Student: An arginine on a loop of the target, the ribonuclease VapC from Hyphomicrobiales, stands out in a site built largely of helices. A nanobody faces that site, and both chains are numbered sequentially.

Target: MIAFFDTNILVYAQQEGEKAEISQDLIERGGRISAQVLNEMANVLGKKSGRNWDEIALALADIERALEPVSPLTAKTTVGALVLARDHGLAFYDALIVASAIEDGCDTLYSEDMQHGRRFGRLVIVNPFLPGTP

Starting nanobody: QVQLVESGGGLVQAGGSLRLSCTASGYISSSAALAWYRQAPGKERELVAAINGSRNTNYADSVKGRFTISRDNTKNTVSLQMDSLKPEDTAVYYCNALWLDTGVLELRDFWGQGTQVTVSS

This is the structural model for those sequences.
């Protein structure tokens, strides 16, 4: 299994509770994220937790240390995301995350916000917070 | 239309080596995620190794250190070097190419027909 993480997985891993524990366990097992996920994390930490830029930088450094090399966004990624938005009805920034997971050769995208069990070729979206989900 | 053709399967003794090759009969994007999957009798198809357009590689835990995936974009090939083979590696091996094609605006997903690998004890 080669996993890719949606932003909310990383957000939950910074918190406490059952979703945080699940998210931390998933990240410890390894996987990938894109620069879009880091951008969204920076925005969430700034807006929701009121962290200053130094605190955000520390949080992102911890994420990068815990995960595989962060995948870049390219113009090709953006055009690929348009295909997914057009043909699969994804919101555009969700489509960017899915496009990055495909480009990285992942078979699993962990996400709470996208429909569990959706497939894009061999890539499957998995909501890890559903009851009975391993 | 793209066809993927695997070769290099066969019968080998445990501890031996095989090299699988997969050649495309048409255009494969240099950004494509290329992968090898395998399916043993009575089991689900599983990911063995993947290589992305930046040549980042990932391996299933069961094959790490024994298998090496590589790609040659000029020859439209993806290869799997399999060393220190075990009877548990016995399966049909499939290559896969998956990418979002920005020229024709489609998700492109192609599978080979598979090649048998049998590792005798």
């Amino acid at each position: 299994m080669i996993a890719f993480f949606d932003t909310n997985i990383l957000v939950y891993a910074q918190q406490e509770g059952e979703k945080a524990e699940i998210s931390q366990d998933l990240i410890e097992r390894g996987g990938r994220i894109s620069a879009q996920v880091l951008n969204e994390m920076a925005n969430v930490l700034g807006k929701k937790s009121g962290r200053n830029w130094d605190e955000i930088a520390l949080a992102l450094a911890d994420i990068e240390r815990a995960l595989e090399p962060v995948s870049p966004l390219t113009a090709k990624t953006t055009v690929g995301a348009l295909v997914l938005a057009r043909d699969h009805g994804l919101a555009f920034y969700d489509a960017l995350i899915v496009a990055s997971a495909i480009e990285d050769g992942c078979d699993t995208l962990y996400s709470e916000d996208m429909q569990h069990g959706r497939r894009f070729g061999r890539l499957v979206i998995v909501n890890p917070f559903l009851p009975g989900t391993p | 239309q793209v066809q993927l053709v695997e070769s290099g399967g066969g019968l080998v003794q445990a501890g031996g080596s095989l090299r699988l090759s997969c050649t495309a009969s048409g255009y494969i994007s240099s950004s494509a995620a290329l992968a090898w999957y395998r399916q043993a009798p009575g089991k689900e198809r599983e990911l063995v190794a993947a290589i992305n357009g930046s040549r980042n590689t990932n391996y299933a835990d069961s094959v790490k250190g024994r298998f090496t995936i590589s790609r040659d974009n000029t020859k439209n090939t993806v290869s799997l070097q399999m060393d220190s083979l075990k009877p548990e590696d016995t399966a049909v091996y499939y290559c896969n190419a998956l990418w979002l094609d920005t020229g024709v605006l489609e998700l492109r997903d192609f599978w080979g027909q598979g090649t048998q690998v049998t590792v005798s004890s």

Tutor: That is the target's Arg122. All structures and outcomes here are computed, and none is measured in an assay. Each trial alters the best design so far, called the reference.

Student: What happens to binding when the binder carries Asn96 to Met in CDR3?

Tutor: Predicted binding deteriorates sharply. Asn96 hydrogen-bonds to target Arg122, and the variant has no reliable pose. Methionine is a poor partner for arginine's donor groups, which probably matters.

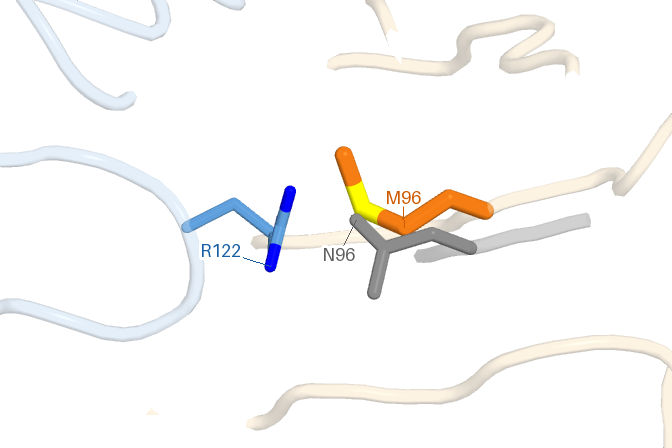
Asn96 to Met beside target Arg122, with the old side chain gray, the new one orange and target residues blue. Here and below, any dashes link polar atoms that lie close in one sampled model; the text goes by what most predictions agree on, which may be fewer bonds.

Student: Can Ala33 to Gly in CDR1, with Leu98 to Ile in CDR3, be regarded as beneficial?

Tutor: No, the pair is predicted to be highly detrimental. Ala33 grazes target Ile102 and Gly105, while Leu98 rests on Ile102. The variant cannot be placed confidently. Glycine's flexibility or isoleucine's different branching could be responsible.

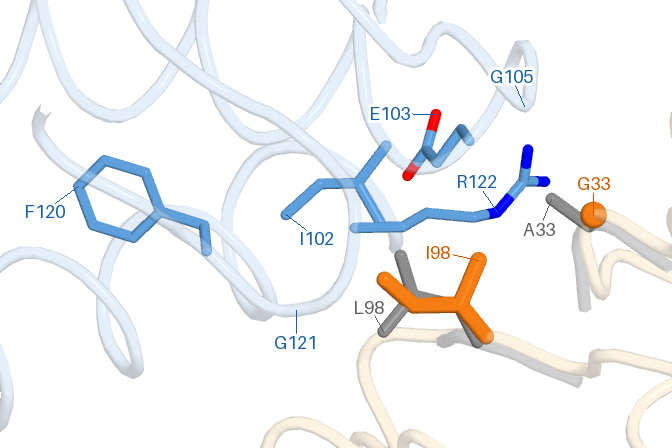
Leu98 to Ile and Ala33 to Gly near target Ile102, Gly105 and Arg122.

Student: Any binding benefit from Asn52 to His and Asn58 to Trp, both in CDR2?

Tutor: None, they are a major predicted liability. Asn52 lies against target Asp104, and Asn58 against target Ile2. The new rings may crowd these spots, but no dependable pose shows how.

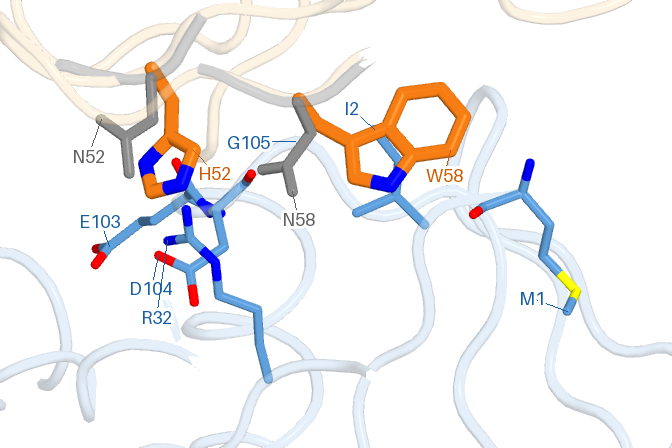
Asn52 to His and Asn58 to Trp, laid onto the earlier pose, near target Ile2 and Asp104.

Student: Following Leu105 to Ile in CDR3, how does the binder compare with the reference?

Tutor: It is expected to bind far worse. Leu105 covers target Val83, and its backbone hydrogen-bonds to target Arg86. With isoleucine the pose is uncertain. The two are equally large and both hydrophobic, so shape seems to matter.

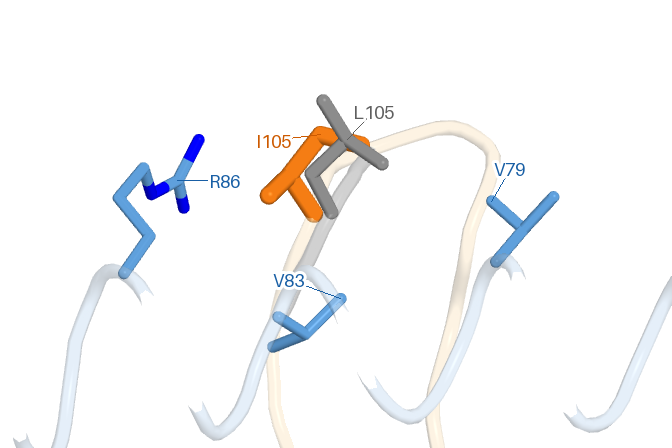
Leu105 to Ile beside target Val79, Val83 and Arg86.

Student: Does binding survive Ala50 to Phe in CDR2 and Leu100 to Phe in CDR3 intact?

Tutor: No, predicted binding weakens greatly. Ala50 brushes target Ile2 and Gly105. Leu100 nestles among target Gly80, Val83, Leu84, Ala99 and Ile102, a hydrophobic pocket between helices. No trustworthy pose emerges, and either ring might be too bulky.

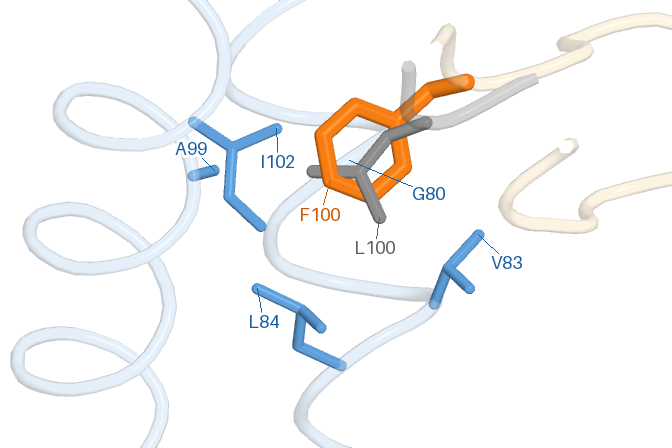
Leu100 to Phe among target Gly80, Val83, Leu84, Ala99 and Ile102.

Student: What happens with Leu105 to Gln and Glu106 to Ile in CDR3?

Tutor: Modelled binding falls steeply, and the placement is unreliable. Glu106 only skims target Val83, whereas Leu105 presses on it. Polar glutamine may suit that valine poorly, though the swaps cannot be separated.

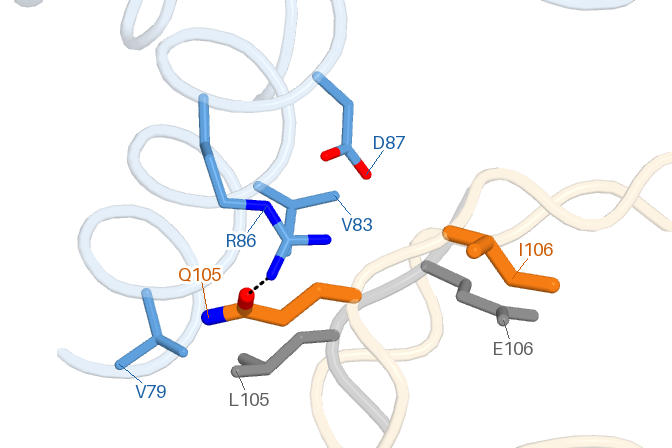
Leu105 to Gln and Glu106 to Ile near target Val83, Arg86 and Asp87.

Student: Can Asn58 to Tyr in CDR2, with Leu100 to Ile in CDR3, be regarded as beneficial?

Tutor: Yes, the prediction improves, and this becomes the reference. Tyr58 keeps the contact with target Ile2, adds packing on target Met1 and hydrogen-bonds to its backbone. Ile100 touches the same pocket residues as leucine. Elsewhere, binder Asn52 gains a hydrogen bond to the backbone of target Asp104, while framework Leu47 leaves target Asp107. Tyrosine's ring and hydroxyl plausibly help, but the credit is shared.

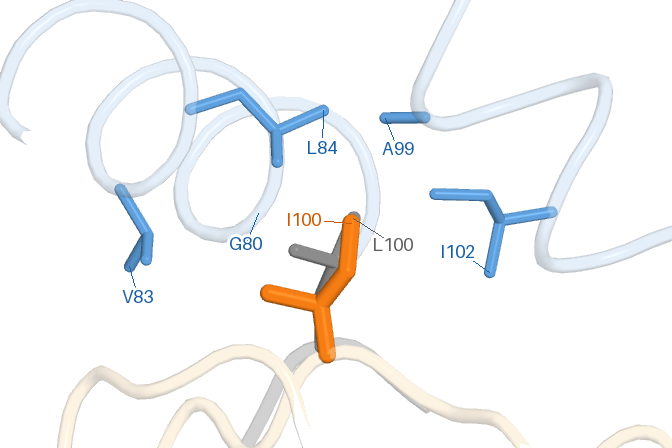
Leu100 to Ile among target Gly80, Val83, Leu84, Ala99 and Ile102.

Student: Any benefit from Ser31 to Asp in CDR1 and Asp109 to Glu in CDR3?

Tutor: Yes, a predicted benefit, and both carry forward. Ser31 hardly reaches target Lys76, but Asp31 meets it in a salt bridge. Glu109 keeps the packing on target Gly121 and, being one carbon longer, reaches a hydrogen bond with the backbone of Arg122. Either new link could explain the gain.

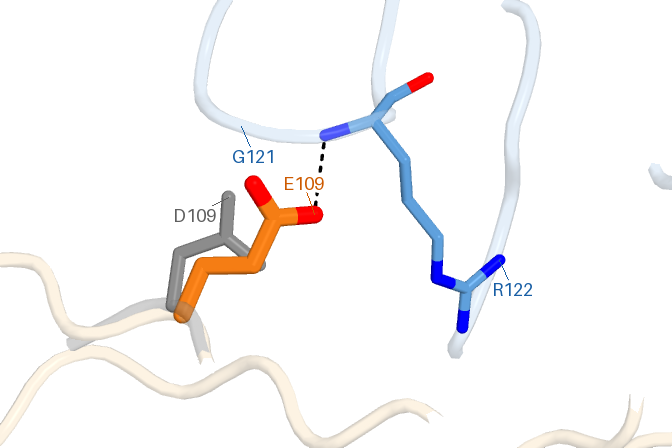
Asp109 to Glu beside target Gly121 and Arg122.

Student: Following Ala33 to Thr in CDR1 and Leu105 to Ser in CDR3, how does the binder compare?

Tutor: It is predicted to bind worse than the reference. Thr33 gains a hydrogen bond to the backbone of target Ile102 and packs against Gly105. Ser105 keeps the backbone bond to target Arg86 but no longer covers Val83. That lost hydrophobic contact may outweigh the new bond.

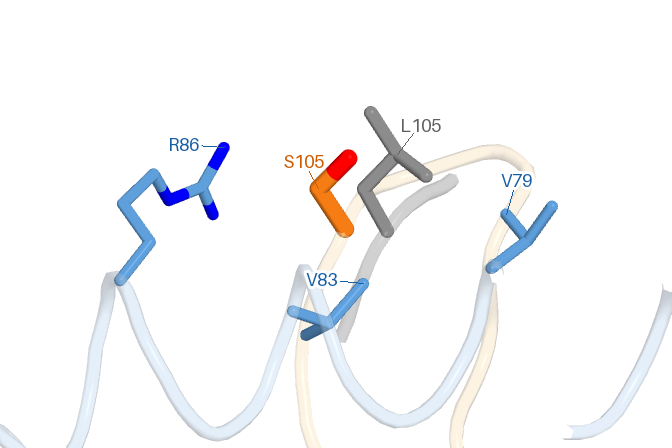
Leu105 to Ser beside target Val79, Val83 and Arg86.

Student: Does binding survive Ile100 to Gln and Glu106 to Leu in CDR3 intact?

Tutor: No, it weakens greatly in the prediction. Gln100 hydrogen-bonds to the backbone of target Gly80 and still touches Leu84, but abandons Val83, Ala99 and Ile102. Binder Leu107 picks up Ile102, and Leu106, like glutamate, only skims Val83. A polar amide in the hydrophobic pocket is the likelier cause.

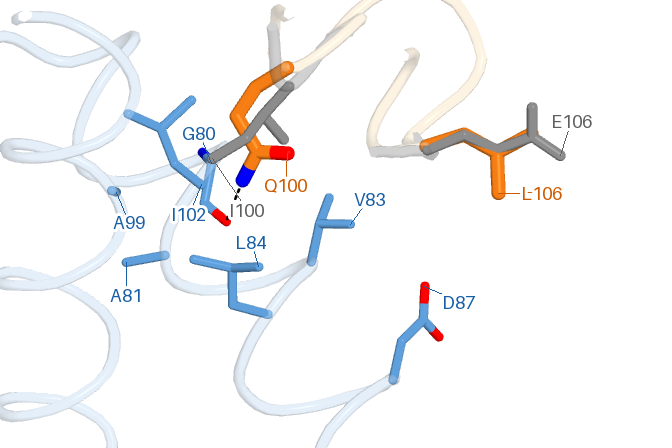
Ile100 to Gln and Glu106 to Leu near target Gly80, Val83, Leu84 and Ile102.

Student: What happens when the binder carries Ala33 to Ile in CDR1 and Ile100 to Leu in CDR3?

Tutor: Predicted binding deteriorates badly. Ile33 presses on target Gly105, Leu100 lacks isoleucine's contact with target Val83, and binder Asn52 stops packing on target Asp104. Leucine does reach Val83 in the starting design, so the bulk at position 33 may be shifting the binder.

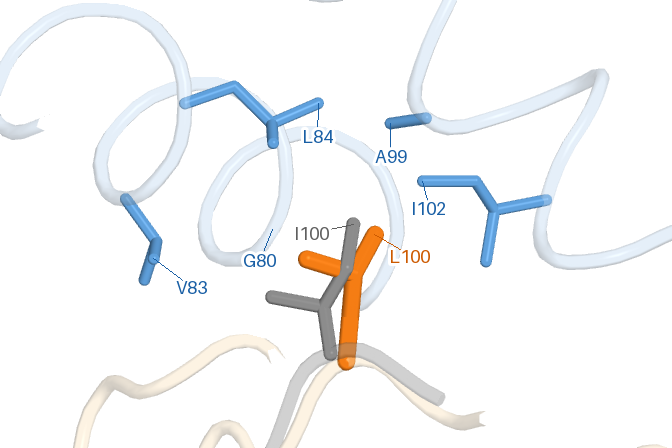
Ile100 to Leu among target Gly80, Val83, Leu84, Ala99 and Ile102.

Student: Can Asn56 to Glu in CDR2 be regarded as beneficial?

Tutor: Yes, it is predicted to help and joins the reference. Asn56 scarcely contacts target Arg32, while Glu56 forms a salt bridge with it. The carboxylate also sits near the like charge of target Asp104, but the attraction apparently prevails.

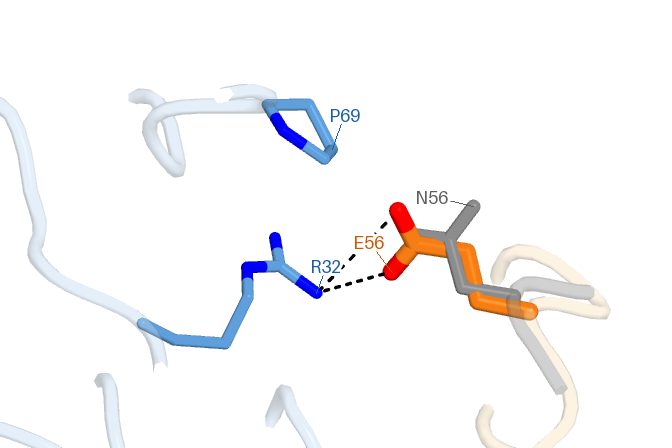
Asn56 to Glu beside target Arg32 and Pro69.

Student: Any benefit from Leu107 to Tyr in CDR3?

Tutor: None, it is a large predicted liability. Leu107 rests on target Phe120. Tyrosine keeps that contact, adds target Ile102 and Gly121, and hydrogen-bonds to the backbones of Phe120 and Gly121. These contacts don't explain the loss, and they show that touching more need not mean a better design.

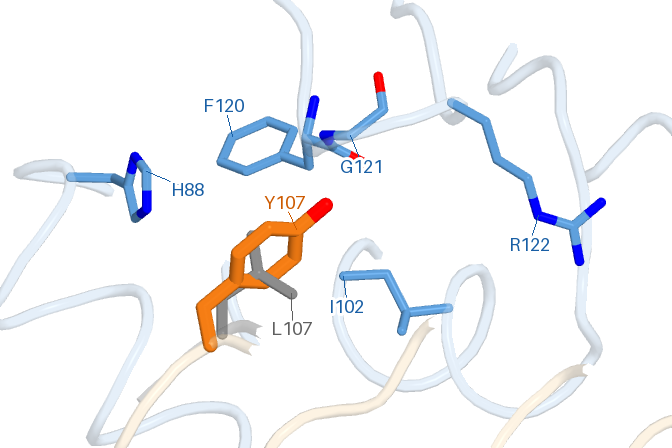
Leu107 to Tyr near target Ile102, Phe120 and Gly121.

Student: Following Thr102 to Lys and Glu106 to Gly in CDR3, how does the binder compare?

Tutor: It is expected to bind worse than the reference. Thr102 touches target Lys76 and Val79, but Lys102 keeps only Val79, perhaps through charge repulsion. Gly106 makes only glancing contacts. Binder Leu105 loses both target Val83 and its backbone bond to Arg86, which binder Gly103 takes over. The loop appears to rearrange, possibly loosened by the new glycine.

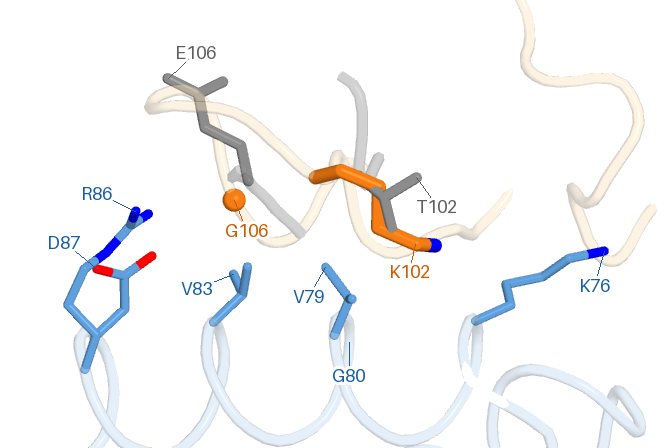
Thr102 to Lys and Glu106 to Gly near target Lys76, Val79, Val83 and Arg86.

Student: Does binding survive Glu56 to Gly in CDR2 intact?

Tutor: No, modelled binding weakens. The salt bridge to target Arg32 disappears, and glycine holds no lasting contact. Since asparagine also trails glutamate here, the charge pair seems worth the proximity to target Asp104.

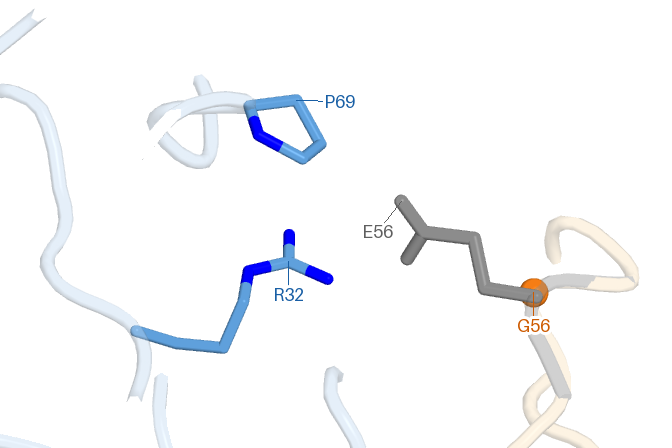
Glu56 to Gly beside target Arg32 and Pro69.

Student: What happens with Glu109 to Phe in CDR3?

Tutor: Predicted binding drops sharply, leaving no credible pose. Glu109 lies on target Gly121 and hydrogen-bonds to the backbone of Arg122. A phenyl ring cannot make that bond. Aspartate holds a pose without it, though, so added bulk or lost charge probably contributes.

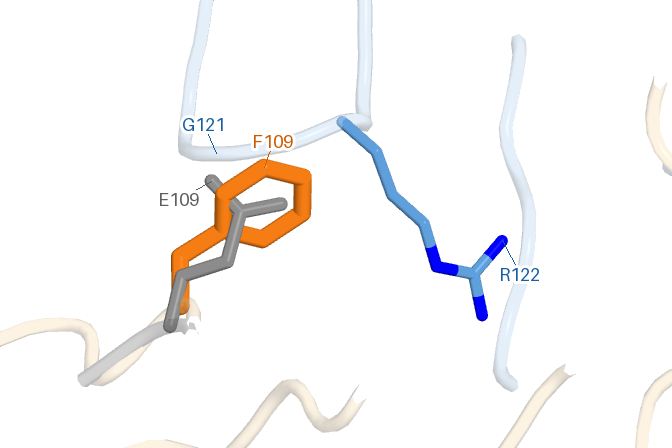
Glu109 to Phe, laid onto the earlier pose, beside target Gly121 and Arg122.

Student: Can Asp31 to Leu in CDR1, with Ile100 to Asn in CDR3, be regarded as beneficial?

Tutor: No, they are predicted to be very detrimental, and the pose is unresolved. Leucine cannot keep the salt bridge to target Lys76, and asparagine offers a polar group to the pocket lined by target Val83 and Leu84. Both mismatches may count.

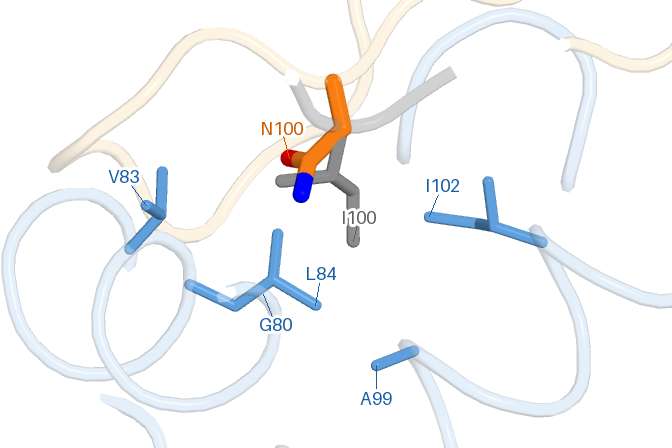
Ile100 to Asn, laid onto the earlier pose, among target Gly80, Val83, Leu84, Ala99 and Ile102.

Student: Any benefit from Asp31 to Ile in CDR1 and Asn52 to His in CDR2?

Tutor: None, the predicted cost is large. Ile31 still touches target Lys76, but without the salt bridge. His52 still touches target Asp104, but without the backbone hydrogen bond. Binder Glu56 is no longer near Asp104, yet that evidently fails to compensate. Losing the polar links is a plausible cause.

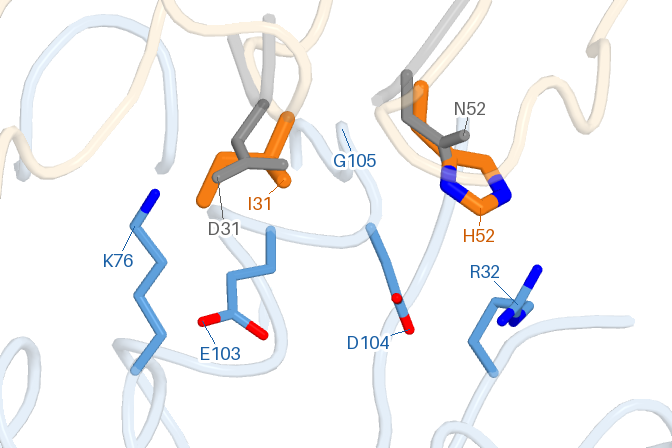
Asn52 to His and Asp31 to Ile near target Arg32, Lys76 and Asp104.

Student: Which design is best overall?

Tutor: The one carrying Ser31 to Asp, Asn56 to Glu, Asn58 to Tyr, Leu100 to Ile and Asp109 to Glu. It is predicted to bind far better than the start, with a confidently modelled interface.

Final nanobody: QVQLVESGGGLVQAGGSLRLSCTASGYISSDAALAWYRQAPGKERELVAAINGSRETYYADSVKGRFTISRDNTKNTVSLQMDSLKPEDTAVYYCNALWIDTGVLELREFWGQGTQVTVSS

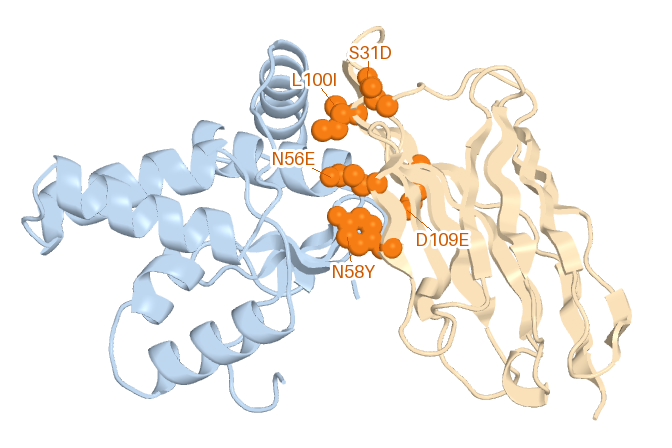
The whole final complex, target pale blue and binder pale orange, with side chains that differ from the start as orange spheres.

Student: What does this target want from a binder?

Tutor: The predictions favor an aliphatic CDR3 core. Binder Ile100 fills the pocket between helices, Leu98 meets target Ile102, Leu105 covers target Val83, and Leu107 rests on target Phe120.

Around that core they favor matched polar partners. Binder Asp31 and Glu56 pair with target Lys76 and Arg32. Asn96 and framework Tyr37 hydrogen-bond to target Arg122, Glu109 to its backbone, and Asn52 to the backbone of target Asp104. Tyr58 covers target Ile2, although its contacts with Met1 do not persist in the final model.

The clearest things to avoid are methionine at binder position 96, isoleucine at 105, tyrosine at 107, phenylalanine at 109 and losing the acid at 56. The predictions also disfavor polar or aromatic residues at 100, hydrophobic ones at 31, histidine at 52 and replacing Ala33, but that evidence comes from paired swaps and is less certain.